How can a binder cover a patch of leucine, valine and tyrosine side chains while also satisfying the charged and polar groups around it? That is the problem posed by a largely helical site on a Cro/CI family transcriptional regulator from Betaproteobacteria. The binder is a nanobody of 120 residues.

Target sequence: MVRSHLVELMRRHYLKATELARLANVNRSTVAALTRDRATRVDLSALERICTVLGCGLGDLLEIVPDEPRQNDNPPTARAT

Starting nanobody: QVKLQQSGGGLVQPGGSLRLSCAASESIANFNAVGWYRQAPGNQRELVATIFNREYIFYADSVKGRFTISRDNAKNTVYLQMNNLEPGDTAVYYCNLDKTGSIHSGLGYWGQGTQVTVSS

Folding the sequences together gives this model.
């Protein structure tokens, strides 16, 4: 899975999401999505602007991590064909 | 290890001005972020002003138009010019210099703090 480190980067600088959005000239919804585990699509130009402002690379903002194991009694099998 | 030395604080009347300085023991030209933070008693530390990536300047809403951050790379020094000071600006002010944009690298460097007191 892809994990965003934007929360950690903002916390490191005591920077609020609304403030980052203004500084990087990106939509507040884009910043909000990157601070949650639900971002599935992000504009590449928005990623570029955020990284440029923060002085980081894409690999500092986004990381490929192992998926969390999904543990339940009945795995979802009906849709996987 | 970067060492930071702060100066320029003190007691001032409302409407007055102070200039804070933060001198680094090494070059700051390539630091990812250089900035000023403050903490009043009983409060969390808060961001006041920061220069991100050498050129992107941020100010907290409470200080916009009154405070100006700057740096002098030849002197390895970061400044905060504080004008039209209010009692609500009373706090210990800290400079912070951060070499990297990575959360996996070491933390930034903090100055020792300087007291700013605004009272009539």
């Amino acid at each position: 899975m892809v994990r965003s480190h934007l929360v950690e980067l903002m916390r490191r600088h005591y920077l609020k999401a609304t403030e980052l959005a203004r500084l990087a000239n990106v939509n507040r919804s884009t910043v909000a999505a990157l601070t949650r585990d639900r971002a599935t699509r992000v504009d590449l130009s928005a990623l570029e602007r955020i990284c440029t402002v923060l002085g980081c690379g894409l690999g500092d903002l986004l990381e490929i991590v192992p998926d969390e194991p999904r543990q339940n009694d009945n795995p979802p099998t009906a849709r996987a064909t | 290890q970067v060492k930071l030395q702060q100066s320029g604080g003190g007691l001032v009347q409302p409407g007055g001005s102070l200039r804070l300085s933060c001198a680094a023991s090494e070059s700051i030209a390539n630091f990812n972020a250089v900035g000023w933070y403050r903490q009043a008693p009983g409060n969390q530390r808060e961001l006041v002003a920061t220069i991100f990536n050498r050129e992107y300047i941020f100010y907290a809403d409470s200080v916009k138009g009154r405070f100006t951050i700057s740096r002098d790379n030849a002197k390895n020094t970061v400044y905060l010019q504080m004008n039209n000071l209010e009692p609500g600006d009373t706090a210990v002010y800290y400079c912070n210099l951060d070499k990297t944009g990575s959360i996996h690298s070491g933390l930034g460097y903090w100055g020792q703090g300087t007291q700013v007191t605004v009272s009539s």

All structures here are computed, and each outcome is an assessment of the predicted interface rather than a measurement. Numbering runs sequentially along each chain, with no antibody scheme. Each candidate is made from the best design so far and compared with it.

What does I103L do in CDR3, where the isoleucine rests against the target's His5, Glu8 and Leu9? Predicted affinity is about the same, and the starting design stays. Leucine keeps His5 and Glu8 but loses Leu9, while the binder's Asp98 gains packing against target Arg12 and its Thr100 a hydrogen bond to target His13. The gains and loss may cancel.

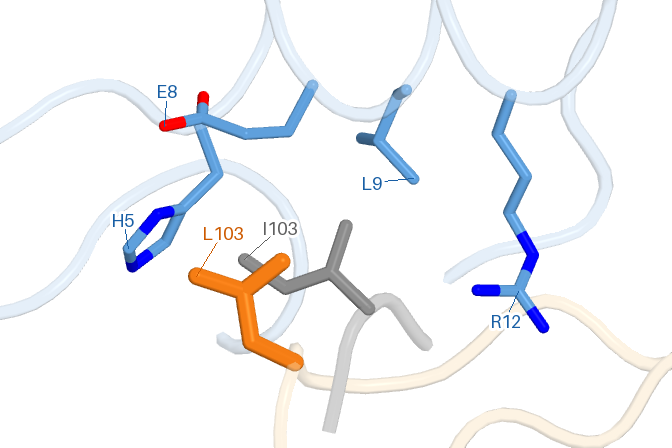
I103L is shown with the old side chain in gray, the new one in orange, and target His5, Glu8, Leu9 and Arg12 in blue. Only one of the repeated predictions is pictured each time, with dashes for its possible hydrogen bonds; the discussion ignores those that don't recur across predictions.

How does L107S fare, replacing a CDR3 leucine that only grazes the target's Arg12? By the model, this candidate is about as likely to bind, and it is not kept. Serine grazes Arg12 too, so the leucine's bulk probably adds little.

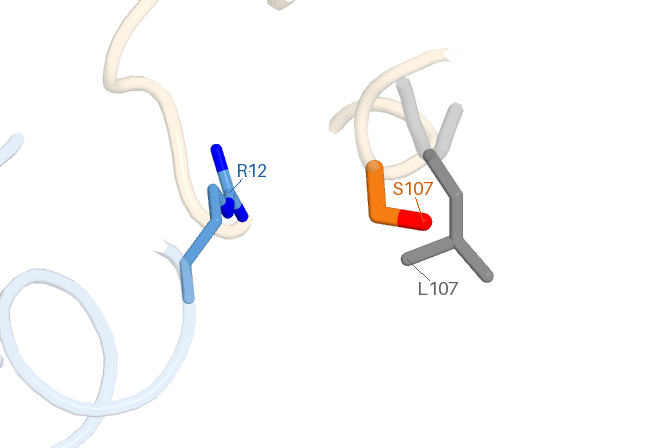
L107S is shown beside target Arg12.

What follows from I57Y in CDR2, where the isoleucine just brushes the target's Leu23? The candidate is predicted to bind more tightly and becomes the best design so far. Tyrosine also only brushes Leu23, although the binder's Asp98 gains packing against target Arg12. The local contacts do not explain the improvement.

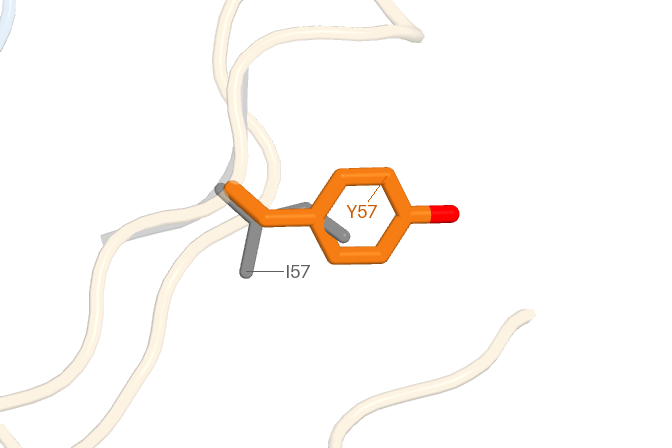
I57Y is shown with no target residue near enough to draw.

What happens with F52K, at a CDR2 phenylalanine lying against the target's His13, Leu15, Leu23 and Val53? Predicted affinity is far lower, and Phe52 stays. No reliable pose emerges. The likely cost is trading a flat, nonpolar ring for a charge that is hard to bury among mostly hydrophobic neighbours.

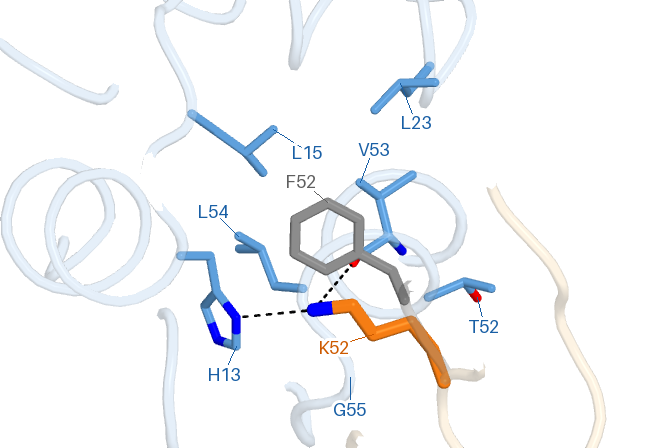
F52K is shown among target residues including His13, Leu15, Leu23 and Val53.

And A33D, at a CDR1 alanine in marginal contact with the target's His13? This candidate is far less likely to bind, by the model, and is dropped. It cannot be placed with confidence. Perhaps a larger, charged side chain lacks the room or the water it needs here.

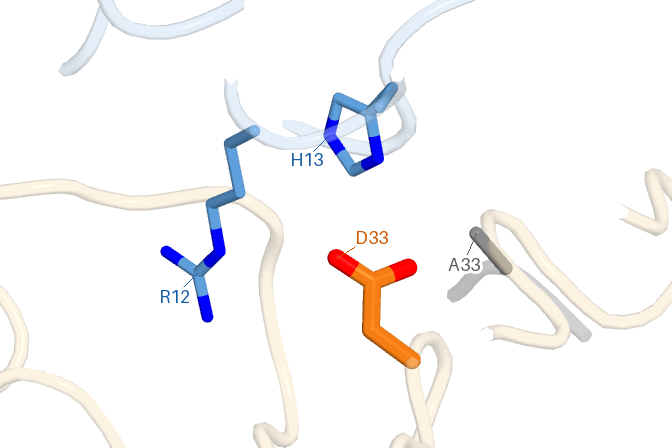
A33D is shown near target Arg12 and His13.

What comes of F58Y, which adds a hydroxyl to a CDR2 ring touching the target's Leu15, Glu19 and Leu23? The candidate is predicted to bind more weakly, so Phe58 remains. The new contacts are uncertain, but the hydroxyl may be poorly accommodated beside the leucines.

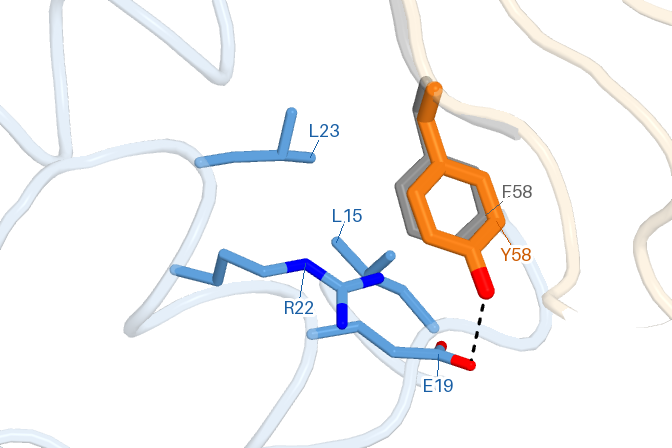
F58Y is shown with target Leu15, Glu19, Arg22 and Leu23.

How do F52Y and Y57W act together? Phe52 covers the target's His13, Leu15, Leu23 and Val53, while Tyr57 only skims Leu23. Predicted affinity is lower, and neither mutation is kept. There is no dependable pose to inspect. Burying a hydroxyl at position 52 could be costly, though the bulky tryptophan may also contribute.

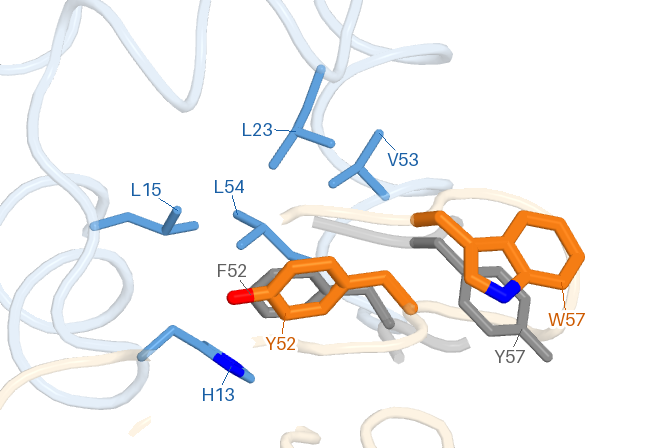
F52Y and Y57W are shown with target His13, Leu15, Leu23, Val53 and Leu54.

What about N32H with F52L? Asn32 in CDR1 hydrogen-bonds to the backbone of the target's Gly55, and Phe52 sits on the same largely hydrophobic patch. By the model, the pair is less likely to bind, and it is set aside. Its placement is unresolved. Leucine may fill the patch less fully, or histidine may forfeit the hydrogen bond.

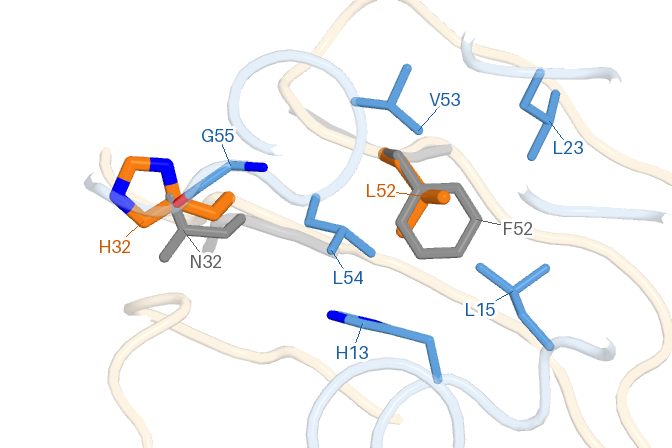
N32H and F52L are shown with target residues including His13, Leu15, Leu23 and Gly55.

What if two CDR3 glycines acquire side chains, through G101V and G106Y? Gly101 lightly touches the target's Leu9, Leu54 and Cys56, and the backbone of Gly106 hydrogen-bonds to target Arg12. Predicted affinity is higher, and both mutations join I57Y in the best design so far. Val101 only grazes target Asp60, Tyr106 lies against Arg12, and the binder's Thr100 gains a hydrogen bond to that arginine. Aromatic rings pair well with arginine's flat, charged end, which may help, but neither mutation can be credited alone.

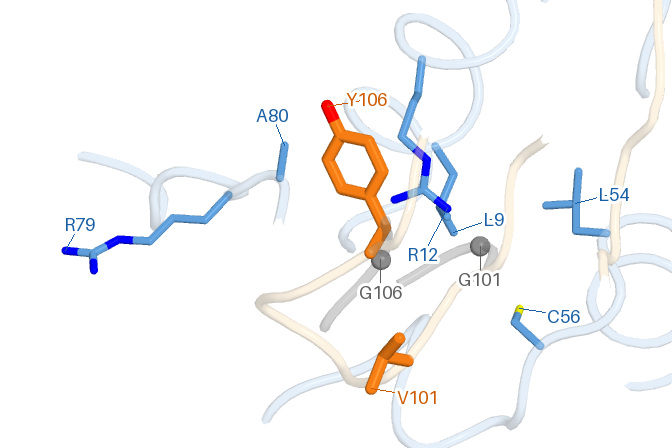
G101V and G106Y are shown with target residues including Leu9, Arg12, Leu54 and Cys56.

What is the effect of S105G, at a CDR3 serine with no lasting target contact? The candidate is predicted to bind far more weakly, so Ser105 stays. No trustworthy pose results, and the contacts offer no explanation. Glycine might make the loop too flexible to hold its shape.

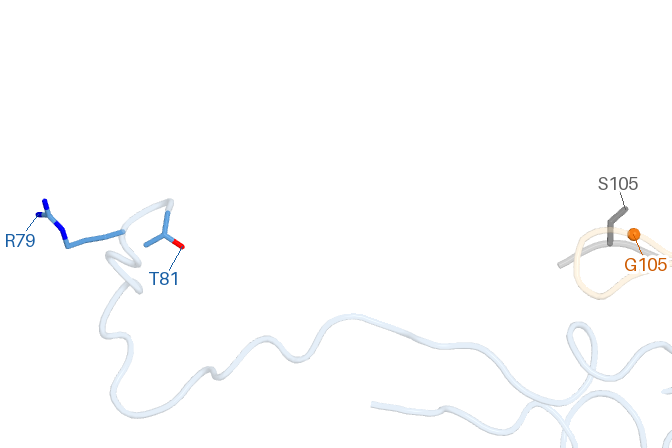
S105G is shown with target Arg79 and Thr81.

How does F52I fare alongside D98G? Phe52 still meets the target's His13, Leu15, Leu23 and Val53, while Asp98 in CDR3 touches target Arg12 and His13 and forms a salt bridge with the arginine. This candidate is far less likely to bind, by the model, and is discarded. Its pose is uncertain. It gives up both an aromatic ring and a charge partner for Arg12, and either loss could matter.

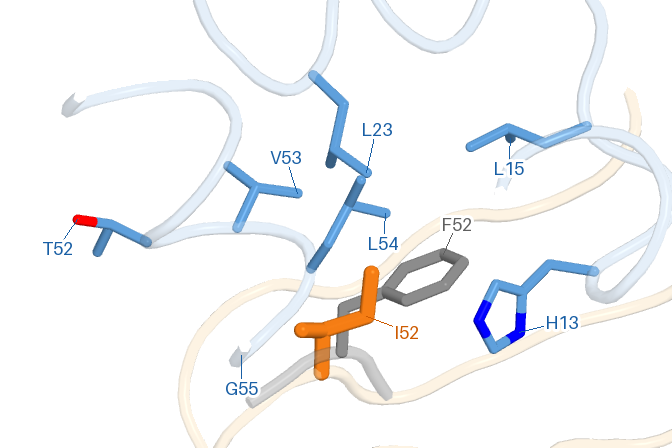
F52I, laid onto the earlier design's pose, is shown with target residues including His13, Leu15, Leu23 and Val53.

What do F58A and Y106G do, when Phe58 rests on the target's Leu15 and Glu19, and Tyr106 on its Arg12? Predicted affinity is far lower, and both rings are retained. The nanobody shifts: Ala58 meets target Tyr14, and Gly106 has no stable contact. The binder's Tyr37 loses its hold on target His13 and Tyr14, although its Leu47 gains contacts with them and its Phe52 reaches target Leu54. The rings may help set the binding orientation, but their separate roles are not isolated.

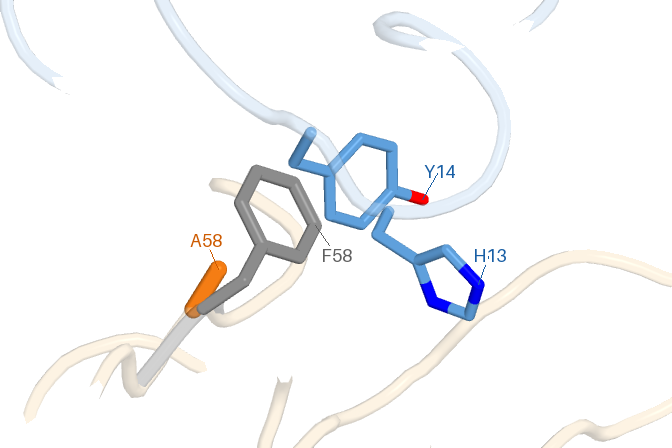
F58A is shown with target His13 and Tyr14, the old binder laid onto the new pose.

And S102R, where the CDR3 serine now scarcely reaches the target's Asp60? The candidate is predicted to bind far more weakly and is not carried forward. With no reliable pose, the reason is conjecture: a long, positive side chain may crowd the interface or be repelled by the target's nearby Arg11 and Arg12.

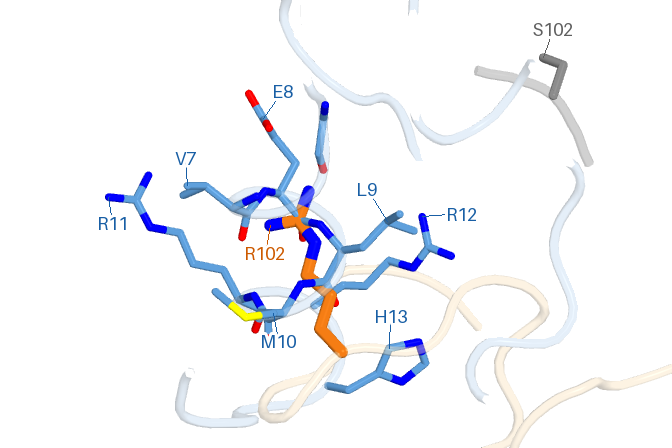
S102R, laid onto the earlier design's pose, is shown with target residues including Glu8, Leu9, Arg11 and Arg12.

What does I103Y bring? In the best design so far, Ile103 lies against the target's His5, Asp60 and Glu63, and its backbone hydrogen-bonds to Asp60. By the model, the candidate is far less likely to bind, so isoleucine stays. Tyrosine touches the same residues and hydrogen-bonds to Glu63, but the backbone bond is gone, and the binder's Tyr37 loses its packing against target His13. The larger ring may displace the loop, at a cost the new hydrogen bond cannot repay.

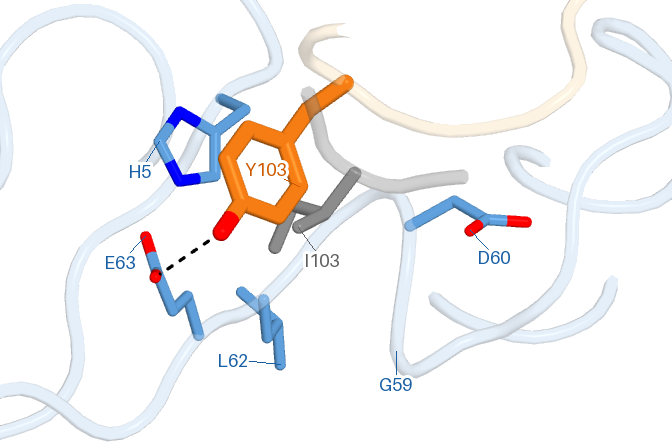
I103Y is shown with target His5, Gly59, Asp60, Leu62 and Glu63.

How do Y56F and F58P combine in CDR2? Tyr56 contacts the target's Thr52 and Val53, and Phe58 its Leu15 and Glu19. Predicted affinity is far lower, and the pair is rejected. Phe56 keeps the same partners and Pro58 meets Leu15 and Leu23, while the binder's Phe52 loses target Leu23. Proline may distort the local backbone, though the missing hydroxyl at position 56 cannot be excluded as a cause.

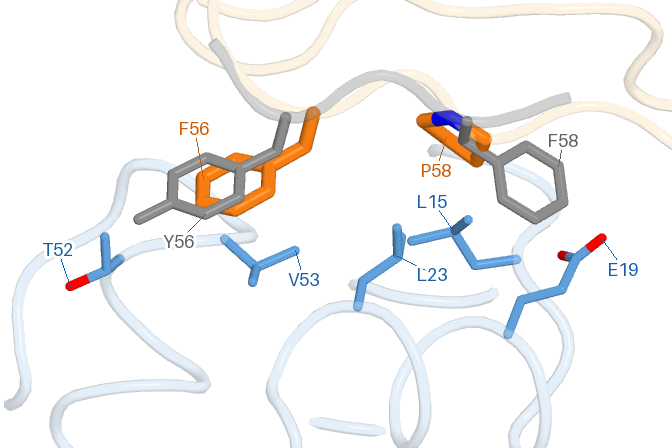
Y56F and F58P are shown with target Leu15, Glu19, Leu23, Thr52 and Val53.

What happens with G108N, at a CDR3 glycine that makes no persistent target contact? The candidate is predicted to bind more tightly and becomes the best design so far. Asparagine has no persistent contact either, but the binder's Ile103 now also touches target Gly59. The effect is probably indirect, perhaps through a less flexible loop.

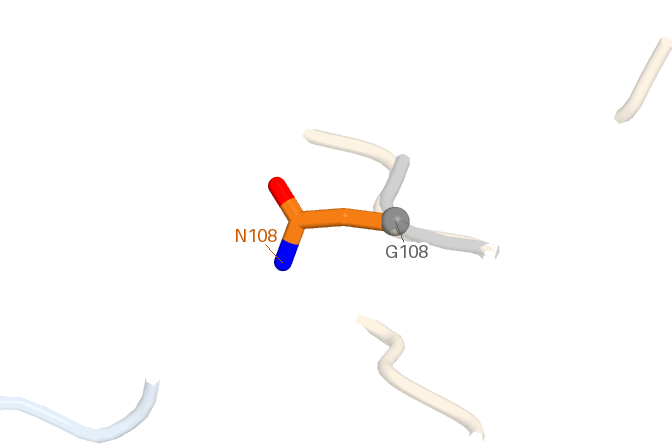
G108N is shown with no target residue near enough to draw.

The best design overall carries I57Y, G101V, G106Y and G108N. Its interface is modelled with confidence, and its predicted affinity is far higher than that of the starting nanobody.

Final sequence: QVKLQQSGGGLVQPGGSLRLSCAASESIANFNAVGWYRQAPGNQRELVATIFNREYYFYADSVKGRFTISRDNAKNTVYLQMNNLEPGDTAVYYCNLDKTVSIHSYLNYWGQGTQVTVSS

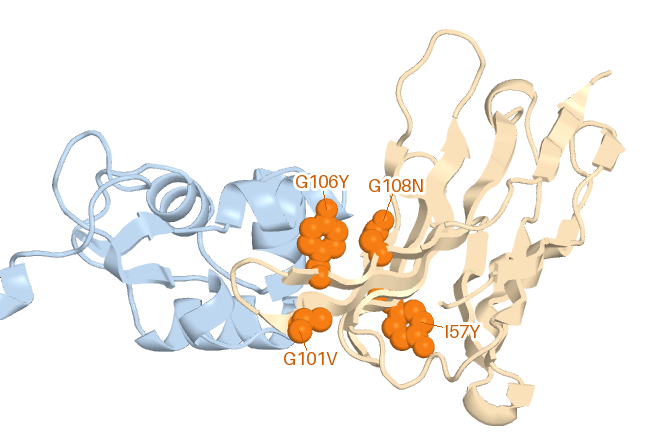
The whole final complex is shown with the target in pale blue, the binder in pale orange, and side chains that differ from the start as orange spheres.

For this target, the predictions favor nonpolar aromatic rings at binder positions 52 and 58, covering the patch around target Leu15 and Leu23. Every candidate that replaces either phenylalanine has lower predicted affinity, though most carry a second mutation. Nearby, the binder's Tyr56 rests on target Thr52 and Val53, and its Asn32 and Asn53 hydrogen-bond to the target backbone. Framework residues Tyr37, Arg45, Leu47 and Trp110, none of them varied, surround target Tyr14.

In CDR3, the favored arrangement meets target Arg12 with an acid at position 98, a hydrogen-bonding threonine at 100 and a tyrosine at 106, introduced together with Val101. An aliphatic side chain suits position 103. The predictions also prefer Ser105 and Asn108 to glycine, and Tyr57 to isoleucine in CDR2, despite little or no direct contact. They argue against lysine at 52, aspartate at 33, arginine at 102, and tyrosine at 58 or 103.